How does a small protein hold on to a surface that water already serves well? Our site is built from loops, short stretches of strand and a little helix. It is rich in carboxylates and lysines, with a few hydrophobic side chains among them. A binder must displace water from these groups and offer something in return.

The target is NADH dehydrogenase [ubiquinone] 1 alpha subcomplex assembly factor 3 from Alphaproteobacteria, possibly a single domain of it. The binder is a nanobody. Nothing here is measured: every structure and every effect on binding is a prediction.

Target sequence: MVLDASPVLSFDKQYIQSYGDTGFKVSDKAYTTPIIVFPESIEKWVLDKENEFSIKNFNPLLELKNKPEILLLGCGKVAKLVPEEIRDIMRNQGIVVEPMGTGAACRTFNVLVLEERNVAAALLPIE

Starting nanobody: DVQLQASGGGSVQAGGSLRLSCVASQNIDTANNEGWYRQVPGSQRERVALIRNDRTKYAGSVEGRFTISRDNAKNSIYLQMNNLKPEDSAVYYCRAPVREPYWGQGTQVTVSS

Here is the predicted structure of the unmutated complex.
Amino acid sequence: MVLDASPVLSFDKQYIQSYGDTGFKVSDKAYTTPIIVFPESIEKWVLDKENEFSIKNFNPLLELKNKPEILLLGCGKVAKLVPEEIRDIMRNQGIVVEPMGTGAACRTFNVLVLEERNVAAALLPIE
Amino acid sequence: DVQLQASGGGSVQAGGSLRLSCVASQNIDTANNEGWYRQVPGSQRERVALIRNDRTKYAGSVEGRFTISRDNAKNSIYLQMNNLKPEDSAVYYCRAPVREPYWGQGTQVTVSS
């Protein structure tokens, strides 16, 4: 691997450029809300106000015909425990949920997309 | 589900122009890459033009002759094709990734000598 190889992905791939207290910059556009990033698309992550781990929060993944192998879950500053019920439901659909800090999730997403892995990232802002 | 409807194809003499349109059934975030592809029978679809956040990219064979554009109010992208050549003859497809890729049904472009 060339360490100074550009993080330049093909024009059609999403690339997380920055993240911080107030949000994200992805593929030259700013987002101030939680987001879900797929290899070629990005959307606002609509969360249940009362329960951040409601299974409904993961419908964008569960509704796909071609589900990602891995969901990177950017939990904010540090990884959080994901309820086993959620992990089991996702695993039964072939999706491994990997909770971590949002910064790690952003960096890991970029690497996995470059490797052409079928990955998604669901990201909370760091603050 | 997103549905894409492509139109504007037809027959034209070499050197002529056509404008393709693709209408989506819903708004698509401009950060999501949209584009035009083309295919001749027996070949794989090839990328012709892409647009994301008002940035554009073209295949070398069409650069300077084709222009992709977007009208978000109409949920549409367009491909203006000028100075058409017989080798531009193909079925043209629009594509939009929204969580996963969606394709239009295609519109035939035929350029005669």
């Amino acid at each position: 691997m060339v360490l100074d190889a550009s993080p330049v992905l093909s024009f059609d791939k999403q690339y997380i450029q920055s993240y911080g207290d107030t949000g994200f910059k992805v593929s030259d556009k700013a987002y101030t809300t939680p987001i879900i990033v797929f290899p070629e698309s990005i959307e606002k992550w609509v969360l249940d106000k009362e329960n951040e781990f409601s299974i409904k929060n993961f419908n964008p993944l569960l509704e796909l015909k071609n589900k990602p192998e891995i969901l990177l879950l950017g939990c904010g500053k540090v990884a959080k425990l994901v309820p086993e019920e959620i992990r089991d439901i996702m695993r039964n659909q072939g999706i491994v949920v990997e909770p971590m800090g949002t910064g790690a999730a952003c960096r890991t997403f970029n690497v996995l997309v470059l490797e052409e892995r079928n990955v998604a990232a669901a990201l909370l802002p760091i603050e | 589900d997103v549905q894409l409807q492509a139109s504007g194809g037809g027959s034209v003499q070499a050197g002529g122009s056509l404008r393709l349109s693709c209408v989506a059934s819903q708004n698509i975030d401009t950060a999501n890459n949209e584009g035009w592809y083309r295919q001749v029978p027996g070949s794989q679809r090839e990328r012709v033009a892409l647009i994301r956040n008002d940035r554009t990219k073209y295949a070398g064979s069409v650069e300077g002759r084709f222009t992709i554009s977007r009208d978000n109010a109409k949920n549409s992208i367009y491909l203006q094709m000028n100075n058409l050549k017989p080798e531009d003859s193909a079925v043209y497809y629009c594509r939009a990734p929204v969580r996963e890729p969606y394709w239009g049904q295609g519109t035939q472009v035929t350029v005669s000598s």

Numbering runs sequentially along each chain, without an antibody scheme. At the outset, the nanobody's CDR1 lies near the target's Gln14, Lys29 and Ser41. CDR2 surrounds the target's Phe11, and CDR3 reaches from target Glu40 to Asn66. A script chooses the replacements, always in the nanobody. We compare each mutant with the parent sequence, meaning the best design up to that point.

## Mutant 1

We begin with p.Thr56Asp, and predicted binding is reduced. Thr56, in CDR2, only grazes the target's Phe11, and aspartate finds no lasting partner. The neighbouring binder residue Arg55 also comes off that ring. An added negative charge may disturb this loop, which faces acidic target residues.

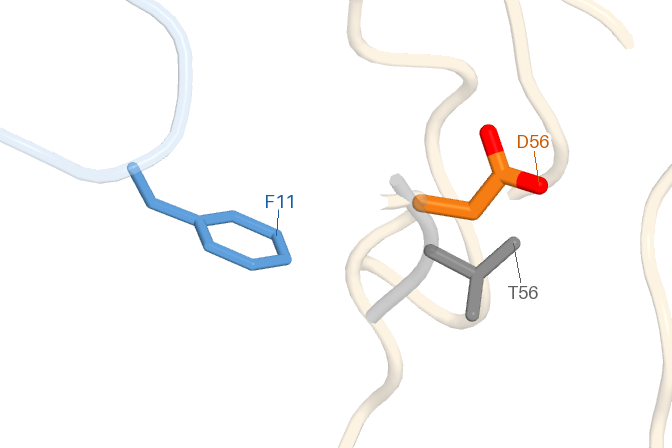
The site of p.Thr56Asp beside target Phe11, with the old side chain in gray, the new one in orange and the target in blue. Only one of the repeated predictions is pictured each time, with dashes for its possible hydrogen bonds; the text goes by what most predictions agree on, which may be fewer bonds.

## Mutant 2

With p.Asn32Arg + p.Asn53Thr, predicted binding is greatly reduced. In the parent, Asn32 of CDR1 rests against target Ser41 and hydrogen-bonds to the backbone of Ile42, while Asn53 of CDR2 bonds to the backbone of target Ser27. The mutant cannot be placed reliably. Such bonds need the right reach, which either replacement could spoil.

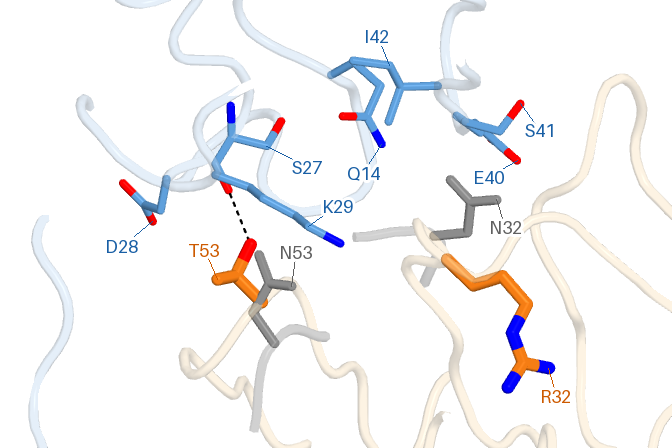
A view of p.Asn32Arg + p.Asn53Thr with target Ser27, Ser41 and Ile42.

## Mutant 3

Next comes p.Arg99Gln, for which predicted binding is sharply reduced. Arg99, in CDR3, lies along the target's Phe38, Pro60 and Leu64, forms salt bridges with Glu43 and Glu63, and bonds through its own backbone to Ser41. With glutamine, no dependable complex emerges. Arginine probably suits this spot because it pairs a long hydrocarbon stem with a positive tip. Glutamine is shorter and neutral.

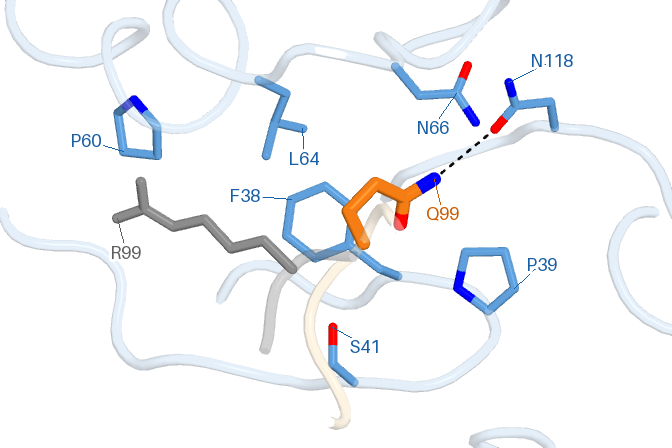
The replacement p.Arg99Gln near target Phe38, Ser41, Pro60 and Leu64.

## Mutant 4

For p.Asn33Ile + p.Asn53Gly, predicted binding is much reduced. Asn33, in CDR1, sits against target Phe11 and Asp12, and Asn53 bonds to the target backbone at Ser27. The mutant's position is uncertain. Isoleucine may fit poorly beside a carboxylate, and glycine has no side chain to bond with, but we cannot separate these effects.

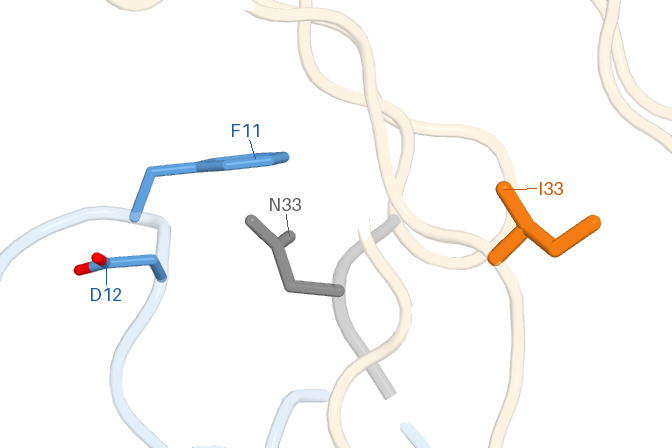
The replacement p.Asn33Ile, laid onto the parent's pose, beside target Phe11 and Asp12.

## Mutant 5

Now take p.Asp29Thr: predicted binding is improved. In CDR1, Asp29 makes a salt bridge with the target's Lys29 and a hydrogen bond to its Tyr31. Threonine keeps neither, and the binder's Ala31 also leaves that lysine. These losses do not explain the gain, though they suggest the salt bridge is dispensable. This mutant becomes the parent sequence.

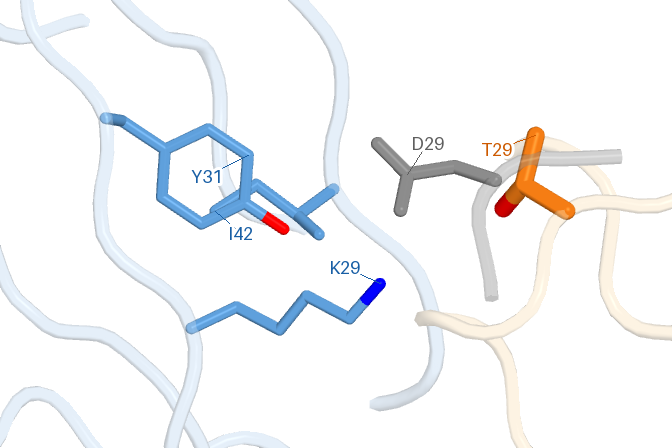
The replacement p.Asp29Thr with target Lys29, Tyr31 and Ile42.

## Mutant 6

The combination p.Asn33Leu + p.Pro97Asn + p.Glu100Asn leaves predicted binding greatly reduced. In our new parent, Asn33 hydrogen-bonds to the target backbone at Phe11 and Asp12, and its own backbone pairs with that of target Glu40. In CDR3, Pro97 touches Glu40, while Glu100 lies against target Leu64 and Lys65 and bonds to the backbone of Lys65 and Asn66. The mutant has no trustworthy binding mode. Leucine's side chain cannot hydrogen-bond, but that is only one possible cause.

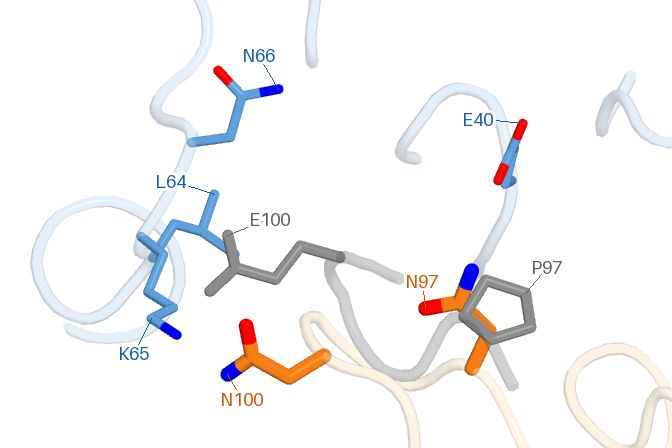
A view of p.Pro97Asn + p.Glu100Asn with target Glu40, Leu64, Lys65 and Asn66.

## Mutant 7

With p.Leu50Met, predicted binding is essentially unchanged. Both side chains, at this CDR2 position, lie against target Phe11 and Asp12. They are hydrophobic and similar in size, and apparently cover the ring about equally well. We keep leucine in the parent.

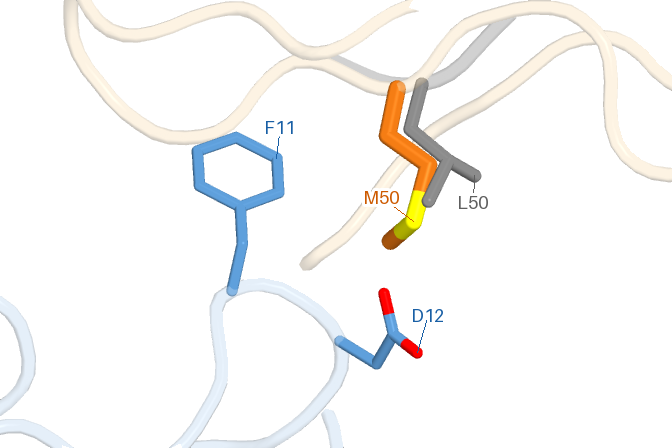
The replacement p.Leu50Met next to target Phe11 and Asp12.

## Mutant 8

Under p.Leu50Thr + p.Asn53Leu + p.Thr56Arg, predicted binding is severely reduced. The smaller Thr50 still meets target Phe11 but no longer reaches Asp12. Leu53 loses the bond to the target's Ser27 backbone, and Arg56 finds no stable contact. Nearby, the binder's Asn33 trades its bonds to the backbone of target Phe11 and Asp12 for other contacts with those residues, and Arg52 releases the backbone of target Lys13. The damage seems to spread through the polar network.

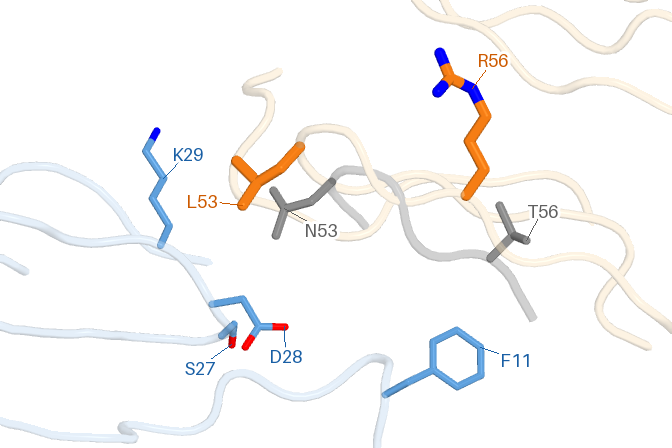
A view of p.Asn53Leu + p.Thr56Arg with target Phe11, Ser27, Asp28 and Lys29.

## Mutant 9

Here we have p.Asn33Trp + p.Asn53Thr + p.Thr56Asn, and predicted binding is greatly reduced. Both parental asparagines bond to target backbone, whereas Thr56 only brushes target Phe11. The mutant has no well-defined placement. A bulky indole could crowd the space around position 33, though the other replacements may contribute.

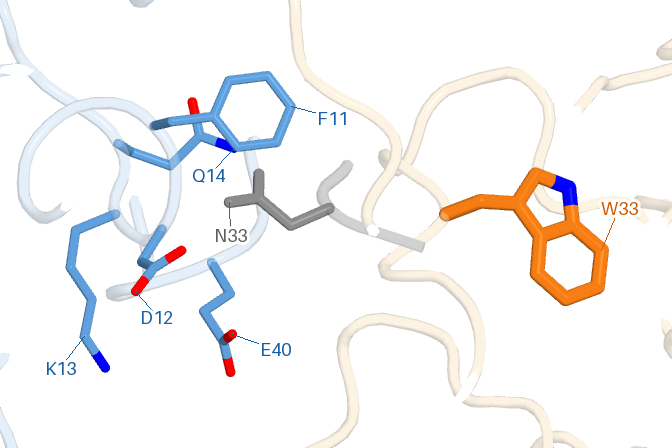
The replacement p.Asn33Trp, overlaid on the parent's pose, among target Phe11, Asp12, Gln14 and Glu40.

## Mutant 10

We meet p.Arg99Gln again, now on the Thr29 parent, and predicted binding is once more sharply reduced. Glutamine cannot reproduce the salt bridges to target Glu43 and Glu63, and the complex again fails to settle. The dependence on arginine thus holds in both backgrounds.

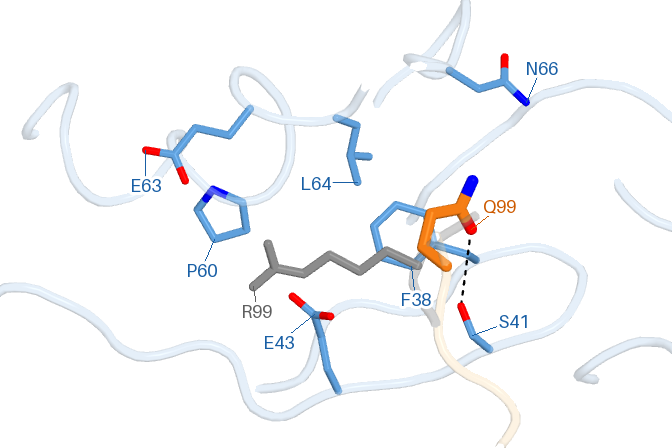
The replacement p.Arg99Gln with target Phe38, Glu43, Glu63 and Leu64.

## Mutant 11

For p.Asn53Asp + p.Arg55Pro + p.Arg99Gly, predicted binding is heavily reduced. The parent's Arg55 leans on target Phe11 and pairs with Asp28, close to where Asn53 bonds to target Ser27. No reliable arrangement survives. Losing Arg99 could suffice, but all three replacements also make the binder more negative opposite an acidic surface.

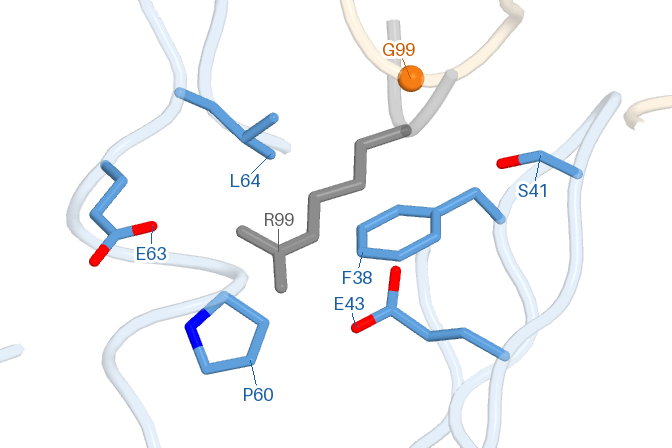
The replacement p.Arg99Gly, set on the parent's pose, near target Phe38, Glu43, Glu63 and Leu64.

## Mutant 12

With p.Ile51Leu + p.Arg52His, predicted binding is reduced. Position 51 of CDR2 has little contact with the target either way. Arg52, however, bonds to the backbone of target Phe11 and Lys13 and rests against Phe11 and Ser27, all of which histidine merely skims. The binder's Ala31, Asn32 and Asn33 also lose hydrogen bonds. New contacts, including a salt bridge from binder Asp54 to target Lys29, do not make up the difference. Histidine's shorter reach is the likelier cause.

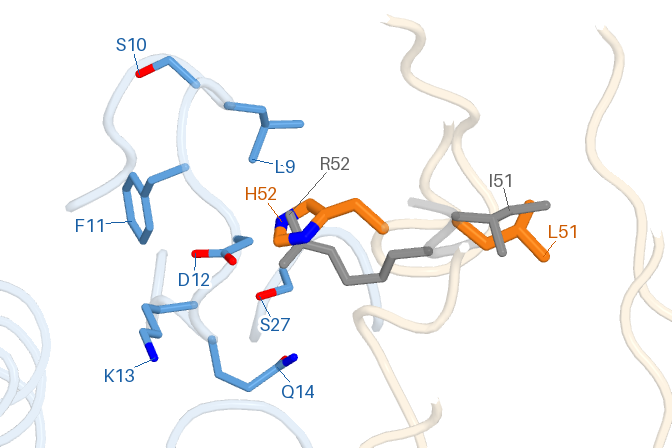
A view of p.Ile51Leu + p.Arg52His with target Phe11, Lys13 and Ser27.

## Mutant 13

Consider p.Arg52Tyr + p.Arg99Tyr + p.Glu100Gly, where predicted binding is greatly reduced. Arg52 and Glu100 grip target backbone at opposite ends of the site, and Arg99 pairs with the target's glutamates. The mutant cannot be positioned with any certainty. Tyrosine offers bulk without charge and glycine offers no side chain, so each replacement is a plausible contributor.

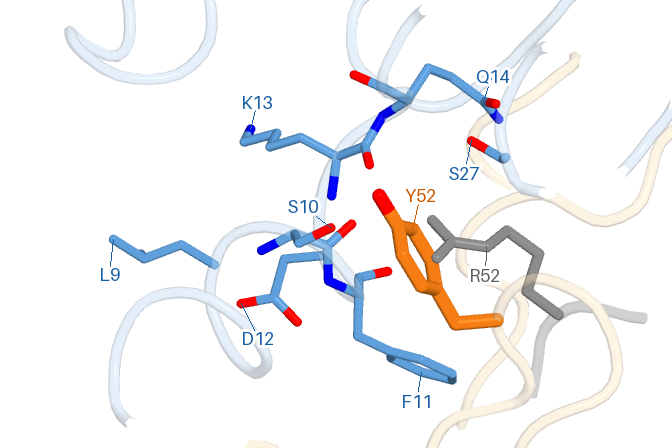
The replacement p.Arg52Tyr, superposed on the parent's pose, beside target Phe11, Lys13 and Ser27.

## Mutant 14

For p.Glu34Gln + p.Leu50Met + p.Pro97Val, predicted binding is improved. Position 34, in CDR1, has no persistent target contact before or after, and Met50 keeps leucine's partners. Val97 touches target Ser41 as well as Glu40. The binder's Asn32 gains a bond to target Gln14, while Arg52 eases off target Ser27 and Arg99 no longer lies against target Glu43, though that salt bridge remains.

Methionine alone makes no difference in mutant 7, so the gain may come from valine's fit or from removing a negative charge near an acidic target. Neither is tested alone. All three replacements enter the parent sequence.

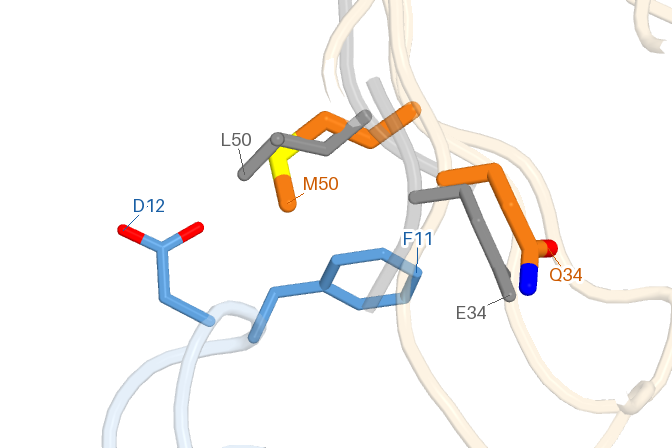
A view of p.Glu34Gln + p.Leu50Met with target Phe11 and Asp12.

## Mutant 15

The pair p.Arg55Tyr + p.Arg99Gln leaves predicted binding much reduced. Tyr55 stays against target Phe11 but loses the salt bridge to Asp28. Gln99 retains the backbone bond to target Ser41 and touches Leu64, yet gives up Phe38, Pro60, Glu43 and Glu63. This time we can see what glutamine leaves unsatisfied, although tyrosine may add to the cost.

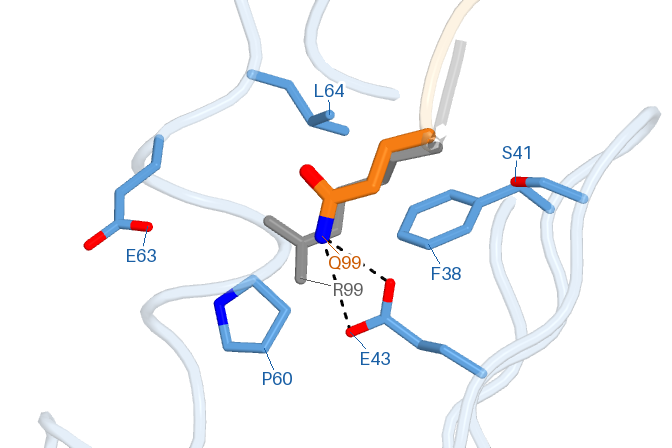
The replacement p.Arg99Gln amid target Ser41, Glu43, Glu63 and Leu64.

## Mutant 16

With p.Thr29Asp + p.Arg55Lys, predicted binding is improved. Aspartate returns to position 29 without recovering its old target contacts. Lys55, like arginine, lies against target Phe11 and pairs with Asp28. The differences appear elsewhere: the binder's Asn33 engages target Glu40 through both backbone and side chain, while releasing the backbone of Phe11. Asn32 loses target Gln14, and Val97 loses target Ser41. A better-seated CDR1 may explain the gain, but we cannot credit either replacement alone. Both pass into the parent sequence.

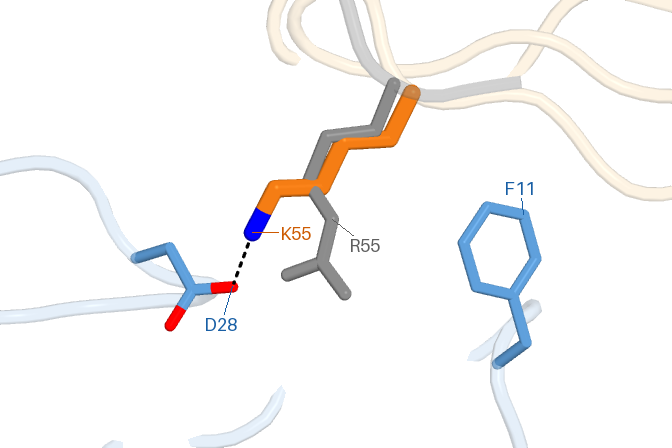
The replacement p.Arg55Lys with target Phe11 and Asp28.

## Mutant 17

Turning to p.Met50Arg + p.Lys55His + p.Lys57Val, we find predicted binding reduced. All three CDR2 positions still touch target Phe11. Arg50 adds a salt bridge to target Asp12, but His55 loses the one to Asp28, and the binder's Asn33 loses part of its hold on target Glu40. Since framework Arg47 already pairs with Asp12 in the starting design, another cation there may add little.

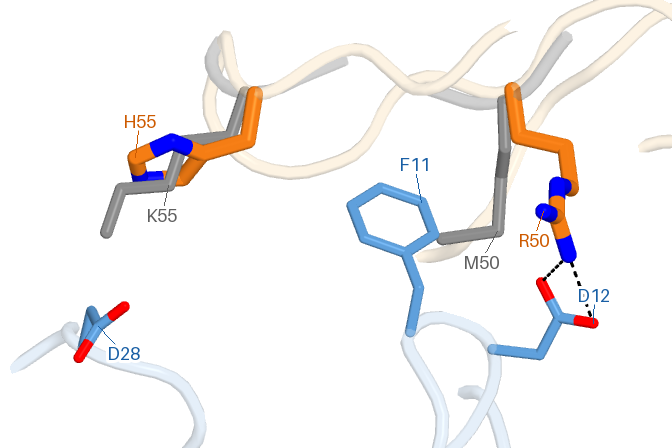
A view of p.Met50Arg + p.Lys55His with target Phe11, Asp12 and Asp28.

## Mutant 18

For p.Asn33Lys + p.Glu100Asn, predicted binding is greatly reduced. Lys33 touches target Phe11 and forms a salt bridge with Asp12, but abandons asparagine's bonds to the Asp12 backbone and to Glu40. The binder's Met50 also leaves Asp12. The shorter Asn100 keeps target Lys65 while losing Leu64 and Asn66. Again, a new ion pair seems poor compensation for the lost hydrogen bonds.

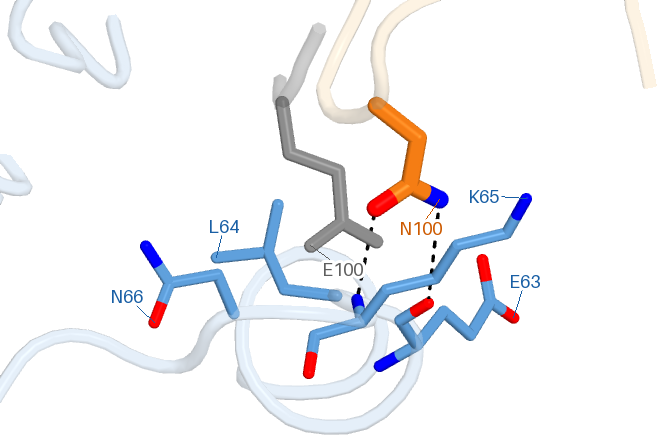
The replacement p.Glu100Asn near target Leu64, Lys65 and Asn66.

## Mutant 19

With p.Met50Lys + p.Arg95Asp, predicted binding is severely reduced. Met50 covers target Phe11 and Asp12, and Arg95 of CDR3 forms a salt bridge with target Glu40. The mutant yields no credible complex. Aspartate would set like charges face to face, a likely problem, though lysine at the aromatic patch may also cost something.

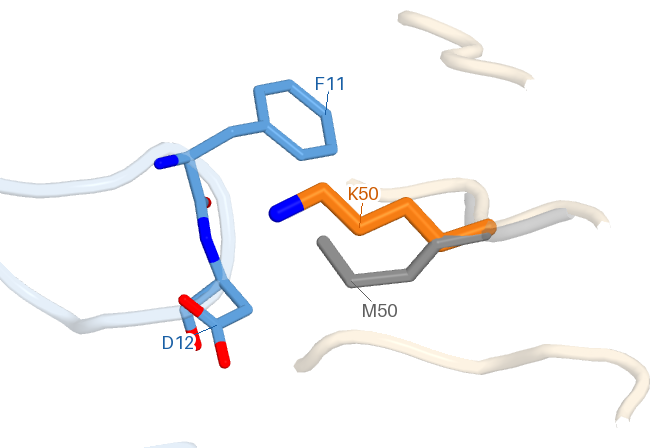
The replacement p.Met50Lys, placed on the parent's pose, beside target Phe11 and Asp12.

## What this target wants

The best design is mutant 16, which differs from the start by p.Glu34Gln + p.Leu50Met + p.Arg55Lys + p.Pro97Val. Its predicted binding is greatly improved over the starting nanobody, and its interface is modelled with confidence.

Final nanobody: DVQLQASGGGSVQAGGSLRLSCVASQNIDTANNQGWYRQVPGSQRERVAMIRNDKTKYAGSVEGRFTISRDNAKNSIYLQMNNLKPEDSAVYYCRAVVREPYWGQGTQVTVSS

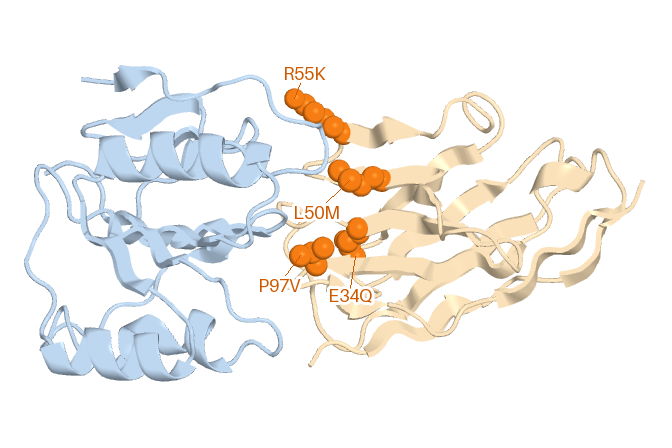
The whole final complex, with the target in pale blue, the binder in pale orange and side chains that differ from the start as orange spheres.

The predictions most clearly favor arginine at binder position 99, with its stem along the target's Phe38, Pro60 and Leu64 and its charge meeting Glu43 and Glu63. They also favor cations facing the other target acids: arginine or lysine at 55 for Asp28, and Arg95 for Glu40. Arg47, opposite target Asp12, persists but is never varied.

Around the target's Phe11, the models favor leucine or methionine at binder position 50, flanked by the long stems of Lys55 and Lys57. For the target's exposed backbone, they favor keeping Asn32, Asn33, Arg52, Asn53 and Glu100, although that evidence comes from combined replacements. Binder position 29 needs no target contact, and Gln34 and Val97 are accepted together.

What the predictions advise against is shortening or neutralizing Arg99, placing aspartate at binder position 56 or opposite target Glu40, and giving up hydrogen bonds to the target backbone for bulk or an extra salt bridge.